# Side-chain changes at a nanobody interface with a Paraburkholderia protein

The target was a cytoplasmic protein from Paraburkholderia lacunae, possibly a single domain of it: MIEDRDLALEVSNRMLKINASIDDSIIFVQQHCSVEEIERFKMAMGEVMYKVFEEALIPIYKKHPDLVPKGQRVSGIND

The starting binder was a nanobody (VHH), numbered sequentially along its chain: QVQLVESGGGSAQPGGSLRLSCAVSGSISNLVRLGWFRQAPGKQRELVARIFTGSGSINYADSVKGRFTISRDNGWNTVYLQSNSLKPEDSAVYYCNVAQLSETGFLFDLYWGQGTQVTVSS

This is the structural model for those sequences.
Amino acid sequence: MIEDRDLALEVSNRMLKINASIDDSIIFVQQHCSVEEIERFKMAMGEVMYKVFEEALIPIYKKHPDLVPKGQRVSGIND
Amino acid sequence: QVQLVESGGGSAQPGGSLRLSCAVSGSISNLVRLGWFRQAPGKQRELVARIFTGSGSINYADSVKGRFTISRDNGWNTVYLQSNSLKPEDSAVYYCNVAQLSETGFLFDLYWGQGTQVTVSS
Repeated sequence: MIEDRDLALEVSNRMLKINASIDDSIIFVQQHCSVEEIERFKMAMGEVMYKVFEEALIPIYKKHPDLVPKGQRVSGIND
Repeated sequence: QVQLVESGGGSAQPGGSLRLSCAVSGSISNLVRLGWFRQAPGKQRELVARIFTGSGSINYADSVKGRFTISRDNGWNTVYLQSNSLKPEDSAVYYCNVAQLSETGFLFDLYWGQGTQVTVSS
């Protein structure tokens, strides 16, 4: 996908910040909303975060495996 | 940690059917997407079908639409692939895969089974 490692690193960091911001919104909902609202929102936003992971992060990690965050399990995409 | 065990593979004639199963065990909270992938010799691993736990949204590869059906039990402990109207081109190792939201809340871990062989005679 992105050939240059330094650019790929920057793009991956931007995508991770997007997902972290979505997670912050889940935390806000957890603090203010009903159990049913929390469950529905977390499930919906989990799917959104997965699409960012699948469409942007996985292609970067396939090209640059050293960019995978420490401890994250993404094997099987490049093996 | 999540463990995946596929079963139901084997040999079929063209036009036949196989039902694949994937037993999902271990720490199964926060599973977001479950799916079936396949890999034929000399080819890249490709998506066959996937299902999202939240919306229930399902996607199929164009090559299997109308012939294959993904399903699951109520607890997401088993995912199925009903594979009908089989063709020699469907011969591959079929893998179950899950994506789990990590403990940090925004990273994903991918887990794969060991695979089950499907062979459709030519």

The site included helical target residues from Leu16 to Ile26 and from Lys42 to Glu54, and a loop from Pro69 to Ser75. All structures and effects on binding were a model's plausible estimates, and none was measured. Each step was made on, and compared with, the best design so far, called the working design.

## CDR3 and CDR2 along the helices

Step 1 changed alanine 99 to isoleucine and phenylalanine 106 to tyrosine. Ala99 had packed against target Tyr50, and Phe106 against target Asn19 and Ala20. Computed binding went up sharply, and this became the working design. Both new residues kept those partners, while binder Asn30 gained a hydrogen bond to target Lys42 and binder Asp109 left target Arg73. Isoleucine may have filled the space beside Tyr50 better, although its effect was not isolated.

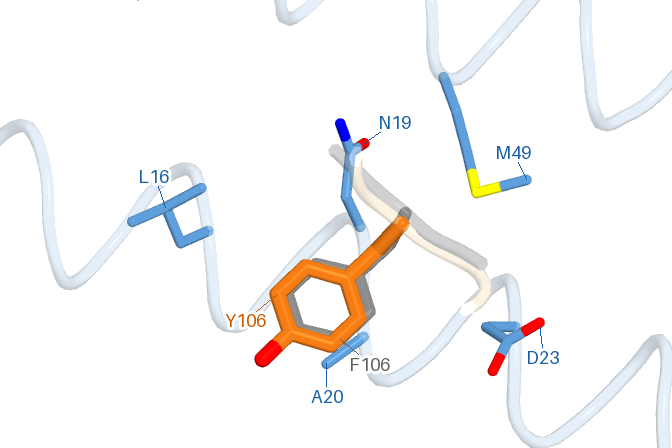
Phenylalanine 106 to tyrosine near target Asn19 and Ala20, with the old side chain gray, the new one orange and target residues blue. Here and below, any dashes link polar atoms that lie close in one sampled model; the text counts only contacts that most of the models share.

Step 2 changed glycine 105 to leucine and phenylalanine 108 to arginine. Gly105 had grazed target Asp23 and Met49, while Phe108 had packed against target Met49, Tyr50 and Phe53, its backbone bonded to Gln72. The pair was predicted to be very harmful, and the variant could not be placed reliably. Arginine probably suited that hydrophobic patch poorly, and leucine may have crowded the loop.

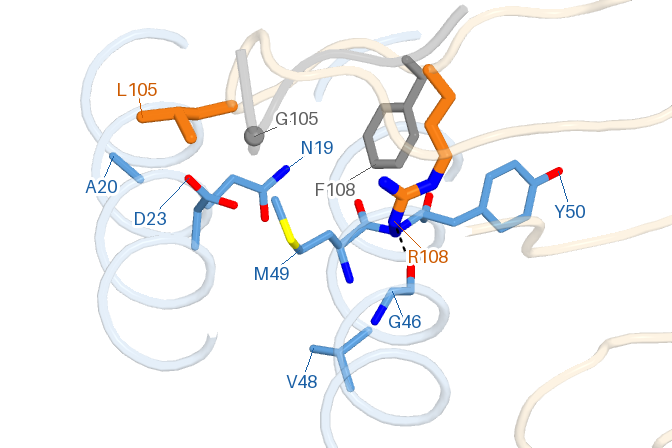
Phenylalanine 108 to arginine and glycine 105 to leucine, with target Asp23, Met49 and Tyr50.

In step 3, the changes were serine 55 to leucine and serine 57 to glycine. Ser55 had hydrogen-bonded to target Glu47 through both backbone and side chain, and Ser57 had lain just within reach of it. The modelled interaction got much weaker. Leu55 kept the backbone bond and packed on target Ala44, while Gly57 made no lasting contact. Losing the hydroxyl bond and loosening CDR2 were both plausible causes.

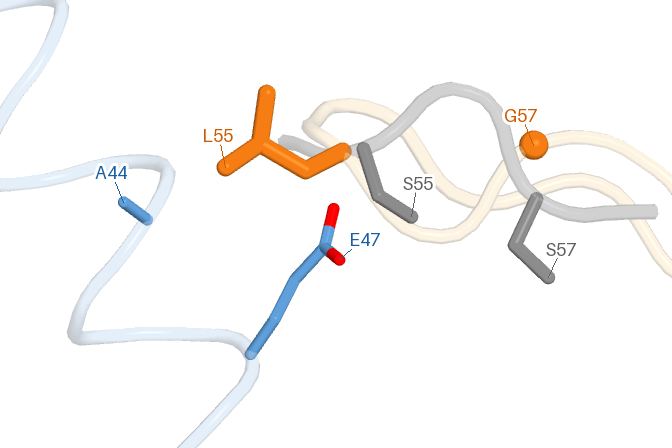
Serine 55 to leucine and serine 57 to glycine, with target Ala44 and Glu47.

Step 4 combined isoleucine 99 to leucine with glycine 105 to arginine. Ile99 had rested on target Tyr50, and Gly105 had brushed target Asp23 and Met49. Computed binding fell steeply, leaving no dependable model of the complex. Arginine was the more drastic substitution, but leucine's different branching could also have mattered.

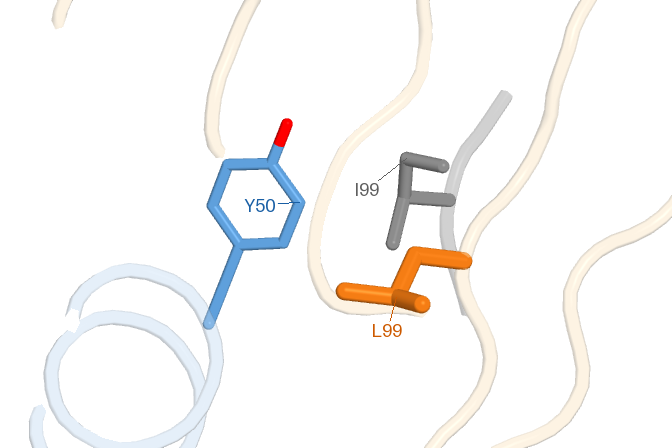
Isoleucine 99 to leucine beside target Tyr50.

Step 5 changed glycine 54 to phenylalanine and glycine 105 to leucine. The former had lightly touched target Met43 and Glu47, the latter target Asp23 and Met49. Together the changes were expected to hurt badly, and the binder's position became uncertain. Either glycine may have allowed a close approach or a backbone shape that its replacement hindered.

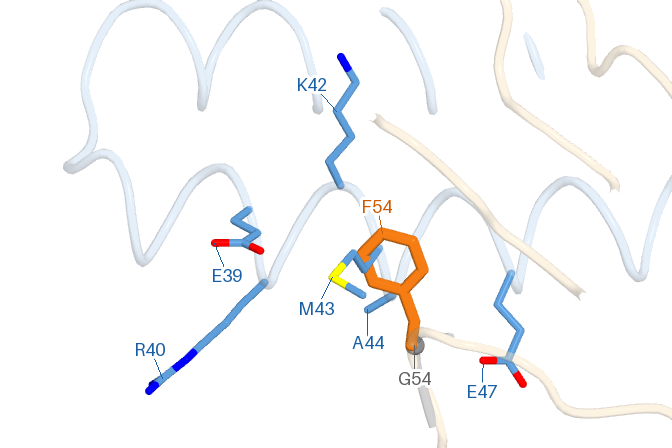
Glycine 54 to phenylalanine, laid onto the earlier design's pose near target Met43 and Glu47.

Step 6 paired glycine 54 to isoleucine with phenylalanine 108 to tyrosine. Gly54 had bordered target Met43 and Glu47, and Phe108 had lain against target Met49, Tyr50 and Phe53. The predicted harm was large, with no trustworthy arrangement of the partners. A branched residue may have strained CDR2, or the added hydroxyl may have lacked a partner in the hydrophobic patch.

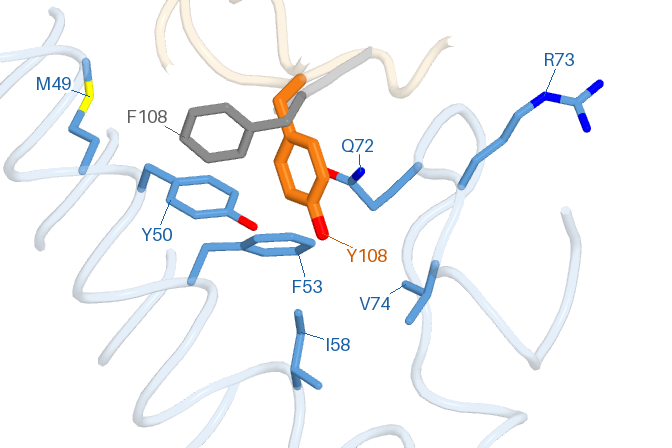
Phenylalanine 108 to tyrosine, laid onto the earlier design's pose beside target Met49, Tyr50 and Phe53.

## The rim and the surroundings of target Tyr50

Step 7 changed serine 57 to glutamate and leucine 110 to glutamate. Ser57 had only grazed target Glu47, as Leu110 by then did target Arg73 and Ser75. The modelled interaction got stronger, and both changes were kept. Glu57 formed a salt bridge with target Lys51 despite the like-charged Glu47 nearby, and Glu110 hydrogen-bonded to target Ser75. Binder Arg33 also paired with target Glu54. Polar side chains apparently suited these peripheral positions.

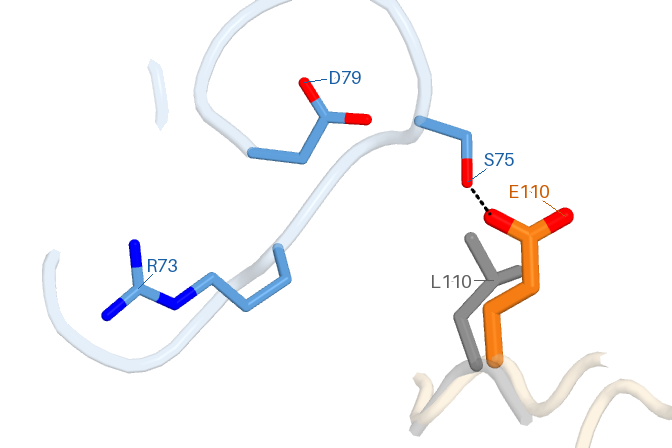
Leucine 110 to glutamate near target Arg73 and Ser75.

Step 8 changed arginine 33 to leucine and leucine 101 to glutamine. Arg33 had held a hydrogen bond to target Tyr50 and the salt bridge to Glu54, while Leu101 had packed on target Met49. Computed binding went up, making this the working design. Leu33 packed against Tyr50, and Gln101 hydrogen-bonded to target Asp23. Binder Ser29 and Asn30 formed backbone-mediated bonds with target Lys42, and binder Tyr106 reached target Leu16. A more hydrophobic surround for Tyr50 may have outweighed the lost salt bridge.

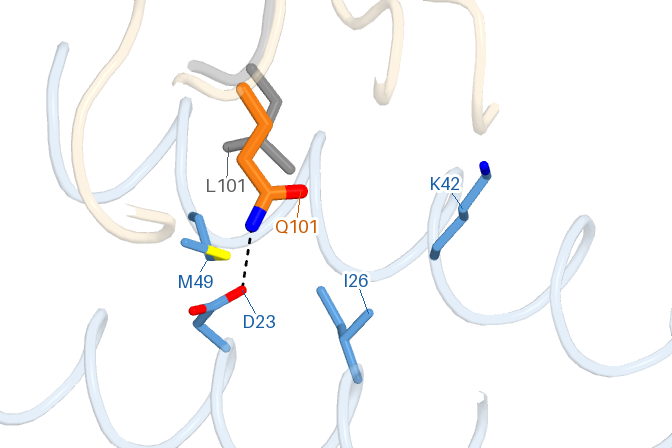
Leucine 101 to glutamine among target Asp23, Ile26, Lys42 and Met49.

Step 9 introduced glycine 54 to tyrosine and tyrosine 106 to arginine. The Gly54 backbone had bonded to target Glu47, and Tyr106 had covered target Leu16, Asn19 and Ala20. This combination was predicted to be harmful. Tyr54 packed on target Met43 and Ala44, so a ring could fit there, and Arg106 formed salt bridges with target Asp23 and Asp24. These gains apparently failed to offset the lost Leu16 packing and the lost backbone bonds to Glu47 and Lys42.

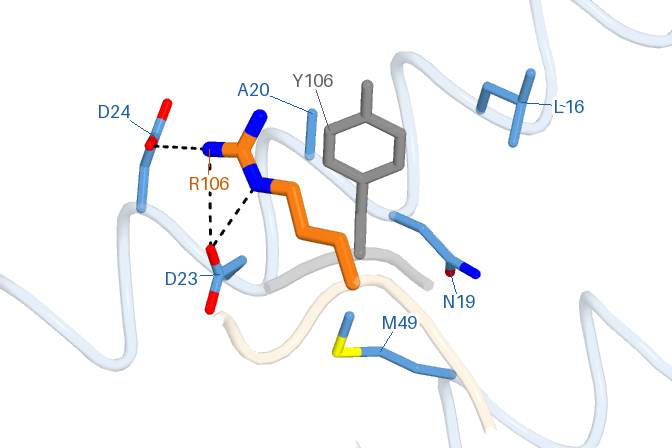
Tyrosine 106 to arginine with target Leu16, Ala20, Asp23 and Asp24.

## Contacts from target Lys42 to the Pro69 loop

Step 10 changed asparagine 30 to leucine and leucine 107 to lysine. Asn30 had packed on target Lys42 and bonded to its backbone, while Leu107 had packed on target Pro69 and Gln72. Computed binding dropped heavily. Leu30 lay against target Lys42 and Met43, and Lys107 bonded to the backbone of target Lys70. Binder Ser29, Gly54 and Gln101 all lost hydrogen bonds, suggesting a disturbance across the interface.

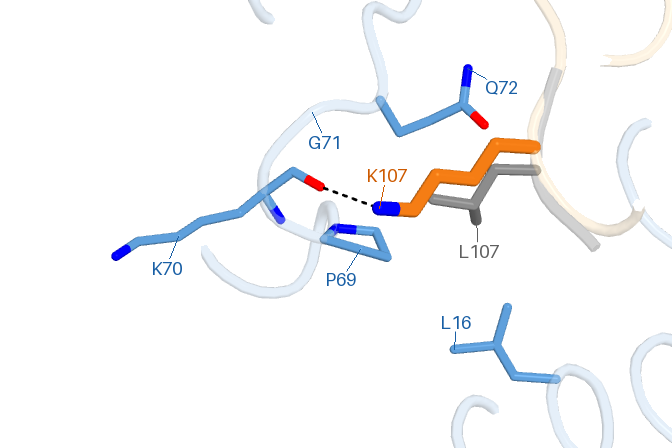
Leucine 107 to lysine beside target Pro69, Lys70 and Gln72.

Step 11 joined serine 55 to isoleucine with tyrosine 106 to tryptophan. Ser55 had bonded to target Glu47, and Tyr106 had spanned target Leu16, Asn19 and Ala20. The modelled interaction weakened. Ile55 retained only the backbone bond, Trp106 lost Leu16, and binder Arg50 came close to the like-charged target Lys51. Any of these could have contributed.

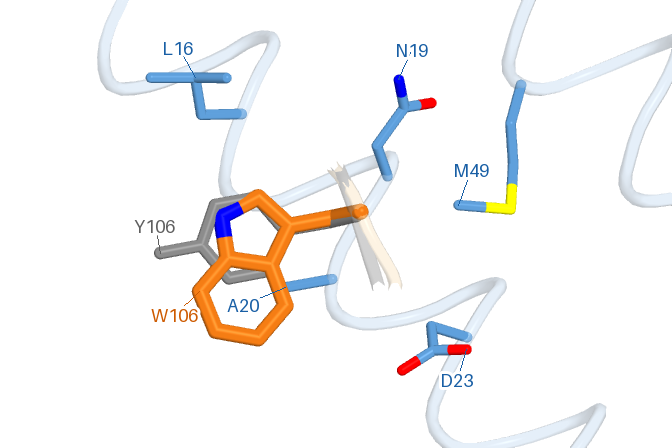
Tyrosine 106 to tryptophan with target Leu16, Asn19 and Ala20.

In step 12, phenylalanine 52 to aspartate accompanied leucine 107 to threonine. Phe52 had packed on target Glu47, Tyr50 and Lys51, and Leu107 on target Pro69 and Gln72. The changes were expected to hurt severely, and no credible binding geometry emerged. Both removed hydrophobic surface, and aspartate would probably have been repelled by Glu47.

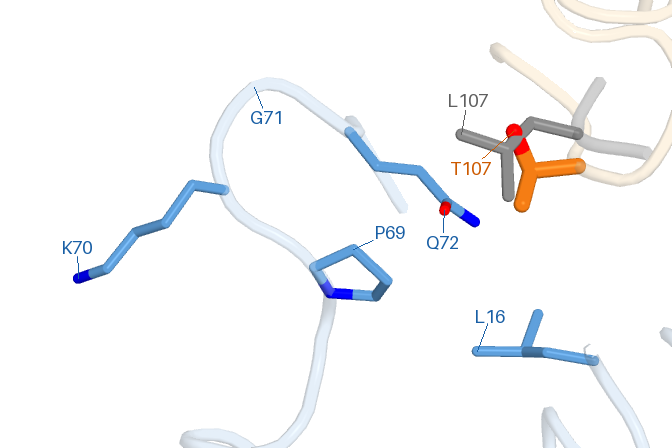
Leucine 107 to threonine near target Pro69 and Gln72.

Step 13 changed asparagine 30 to glutamine and leucine 33 to tryptophan, at positions touching target Lys42 and Tyr50, respectively. Computed binding went down. Both replacements kept their contacts, but binder Ser29 and Gly54 lost their backbone bonds to the target. The larger side chains may have nudged the neighboring loops out of place.

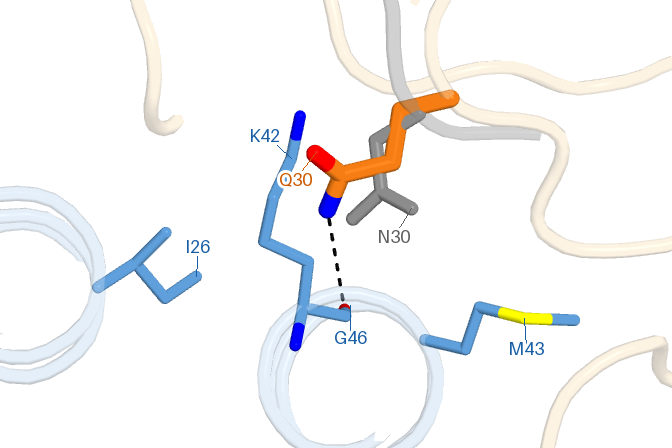
Asparagine 30 to glutamine beside target Lys42 and Met43.

## CDR2 and the charged face of the helix

Step 14 changed phenylalanine 52 to lysine and glutamate 110 to threonine. Phe52 had lain across target Glu47, Tyr50 and Lys51, and Glu110 had bonded to target Ser75. The modelled interaction became far weaker. Lys52 lost Tyr50 and put a positive charge near Lys51, whose salt bridge to binder Glu57 disappeared. Thr110 merely packed on Ser75, and binder Phe108 lost its bond to target Gln72. Lost aromatic packing and charge repulsion probably both contributed.

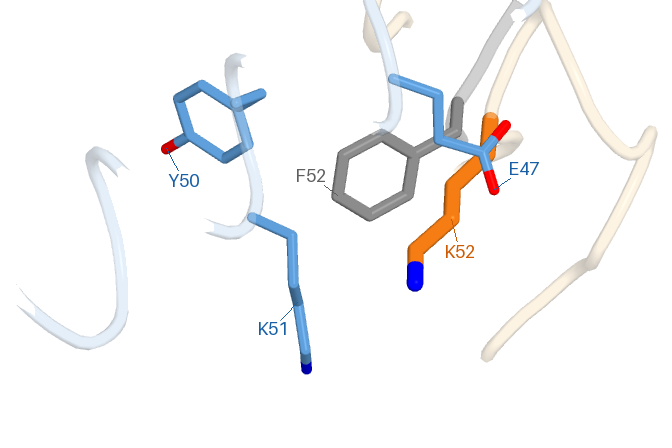
Phenylalanine 52 to lysine with target Glu47, Tyr50 and Lys51.

Step 15 combined arginine 50 to lysine with glycine 105 to glutamate. Binder Arg50 had formed a salt bridge with target Glu54, and Gly105 had skimmed target Asp23 and Met49. The pair was predicted to be strongly harmful. Lys50 kept the bridge, Glu105 barely reached Asp23, and CDR1 lost its backbone-mediated bonds with target Lys42. An acid near Asp23 may have been unfavorable, but the contacts did not fully explain so large a drop.

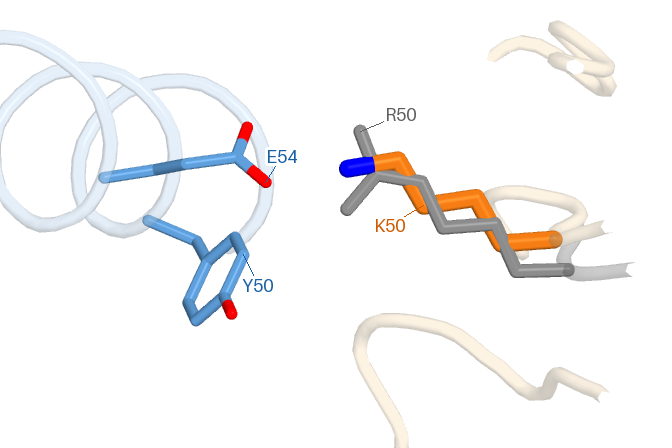
Arginine 50 to lysine near target Tyr50 and Glu54.

Step 16 changed serine 55 to histidine and glutamine 101 to asparagine. The old residues had hydrogen-bonded to target Glu47 and Asp23, respectively. Computed binding stayed about level, and the working design was retained. His55 preserved the Glu47 bonds and packed on target Ala44, while Asn101 lost Asp23 and binder Gly54 lost its backbone bond. Histidine could apparently stand in for serine as a donor, though gains and losses may have cancelled.

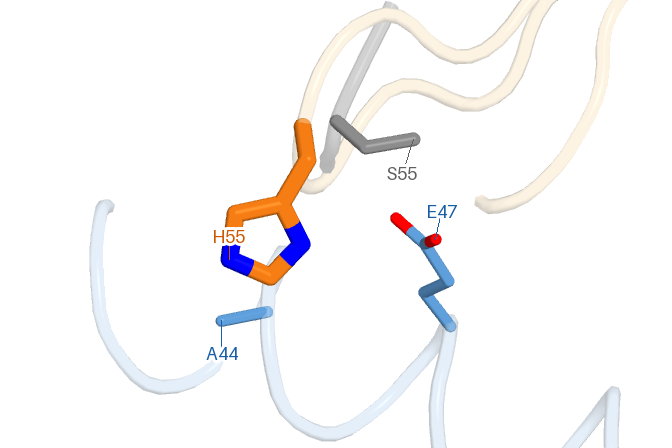
Serine 55 to histidine with target Ala44 and Glu47.

Step 17 changed glutamate 57 to aspartate and threonine 104 to valine. Glu57 had paired with target Lys51 near Glu47, and Thr104 had just touched target Asp23. The changes were predicted to be harmless but offered no gain, and were not kept. Asp57 remained near Glu47 without the salt bridge, and Val104 had no steady contact. The bridge therefore seemed to contribute little.

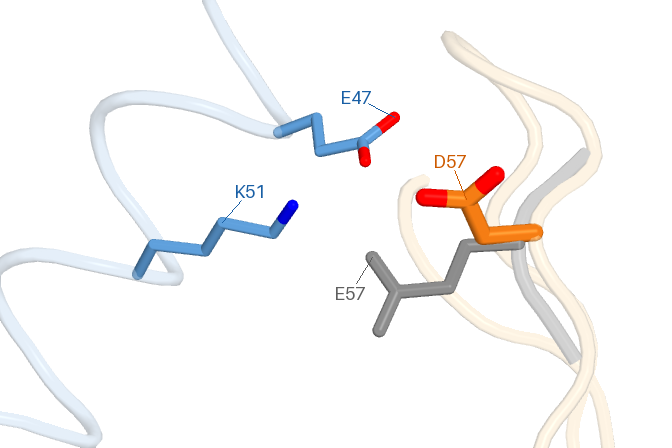
Glutamate 57 to aspartate with target Glu47 and Lys51.

## The resulting interface

The best design overall came from step 8, carried Leu33, Glu57, Ile99, Gln101, Tyr106 and Glu110, and was predicted to bind far better than the start, with a confidently modelled interface: QVQLVESGGGSAQPGGSLRLSCAVSGSISNLVLLGWFRQAPGKQRELVARIFTGSGEINYADSVKGRFTISRDNGWNTVYLQSNSLKPEDSAVYYCNVIQQSETGYLFDEYWGQGTQVTVSS

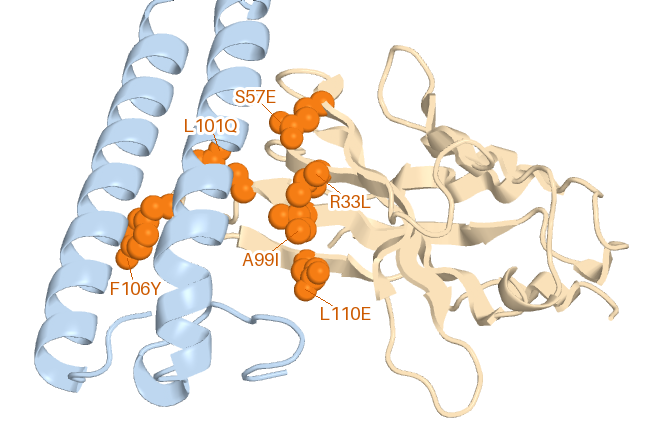
The final complex, with the target pale blue, the binder pale orange and side chains differing from the start as orange spheres.

Because changes came in pairs, preferences at single positions remained inferences. The predictions favored a hydrophobic core around target Tyr50, supplied by binder Val32, Leu33, Phe52, Ile99 and Phe108, the last also covering target Met49 and Phe53. Binder Tyr106 and Leu107 extended this packing to target Leu16 and Pro69.

Around that core, the predictions favored a hydrogen-bond donor at binder position 55 for target Glu47, Asn30 against target Lys42, and Arg50 opposite target Glu54. Polar residues suited binder positions 57, 101 and 110, although the bonds made by the first two appeared dispensable. The predictions disfavored pairs of changes that put charge at binder positions 52 or 108, replaced Leu107 with a polar residue, enlarged Leu33 or Tyr106 to tryptophan, or added a side chain at Gly54 or Gly105.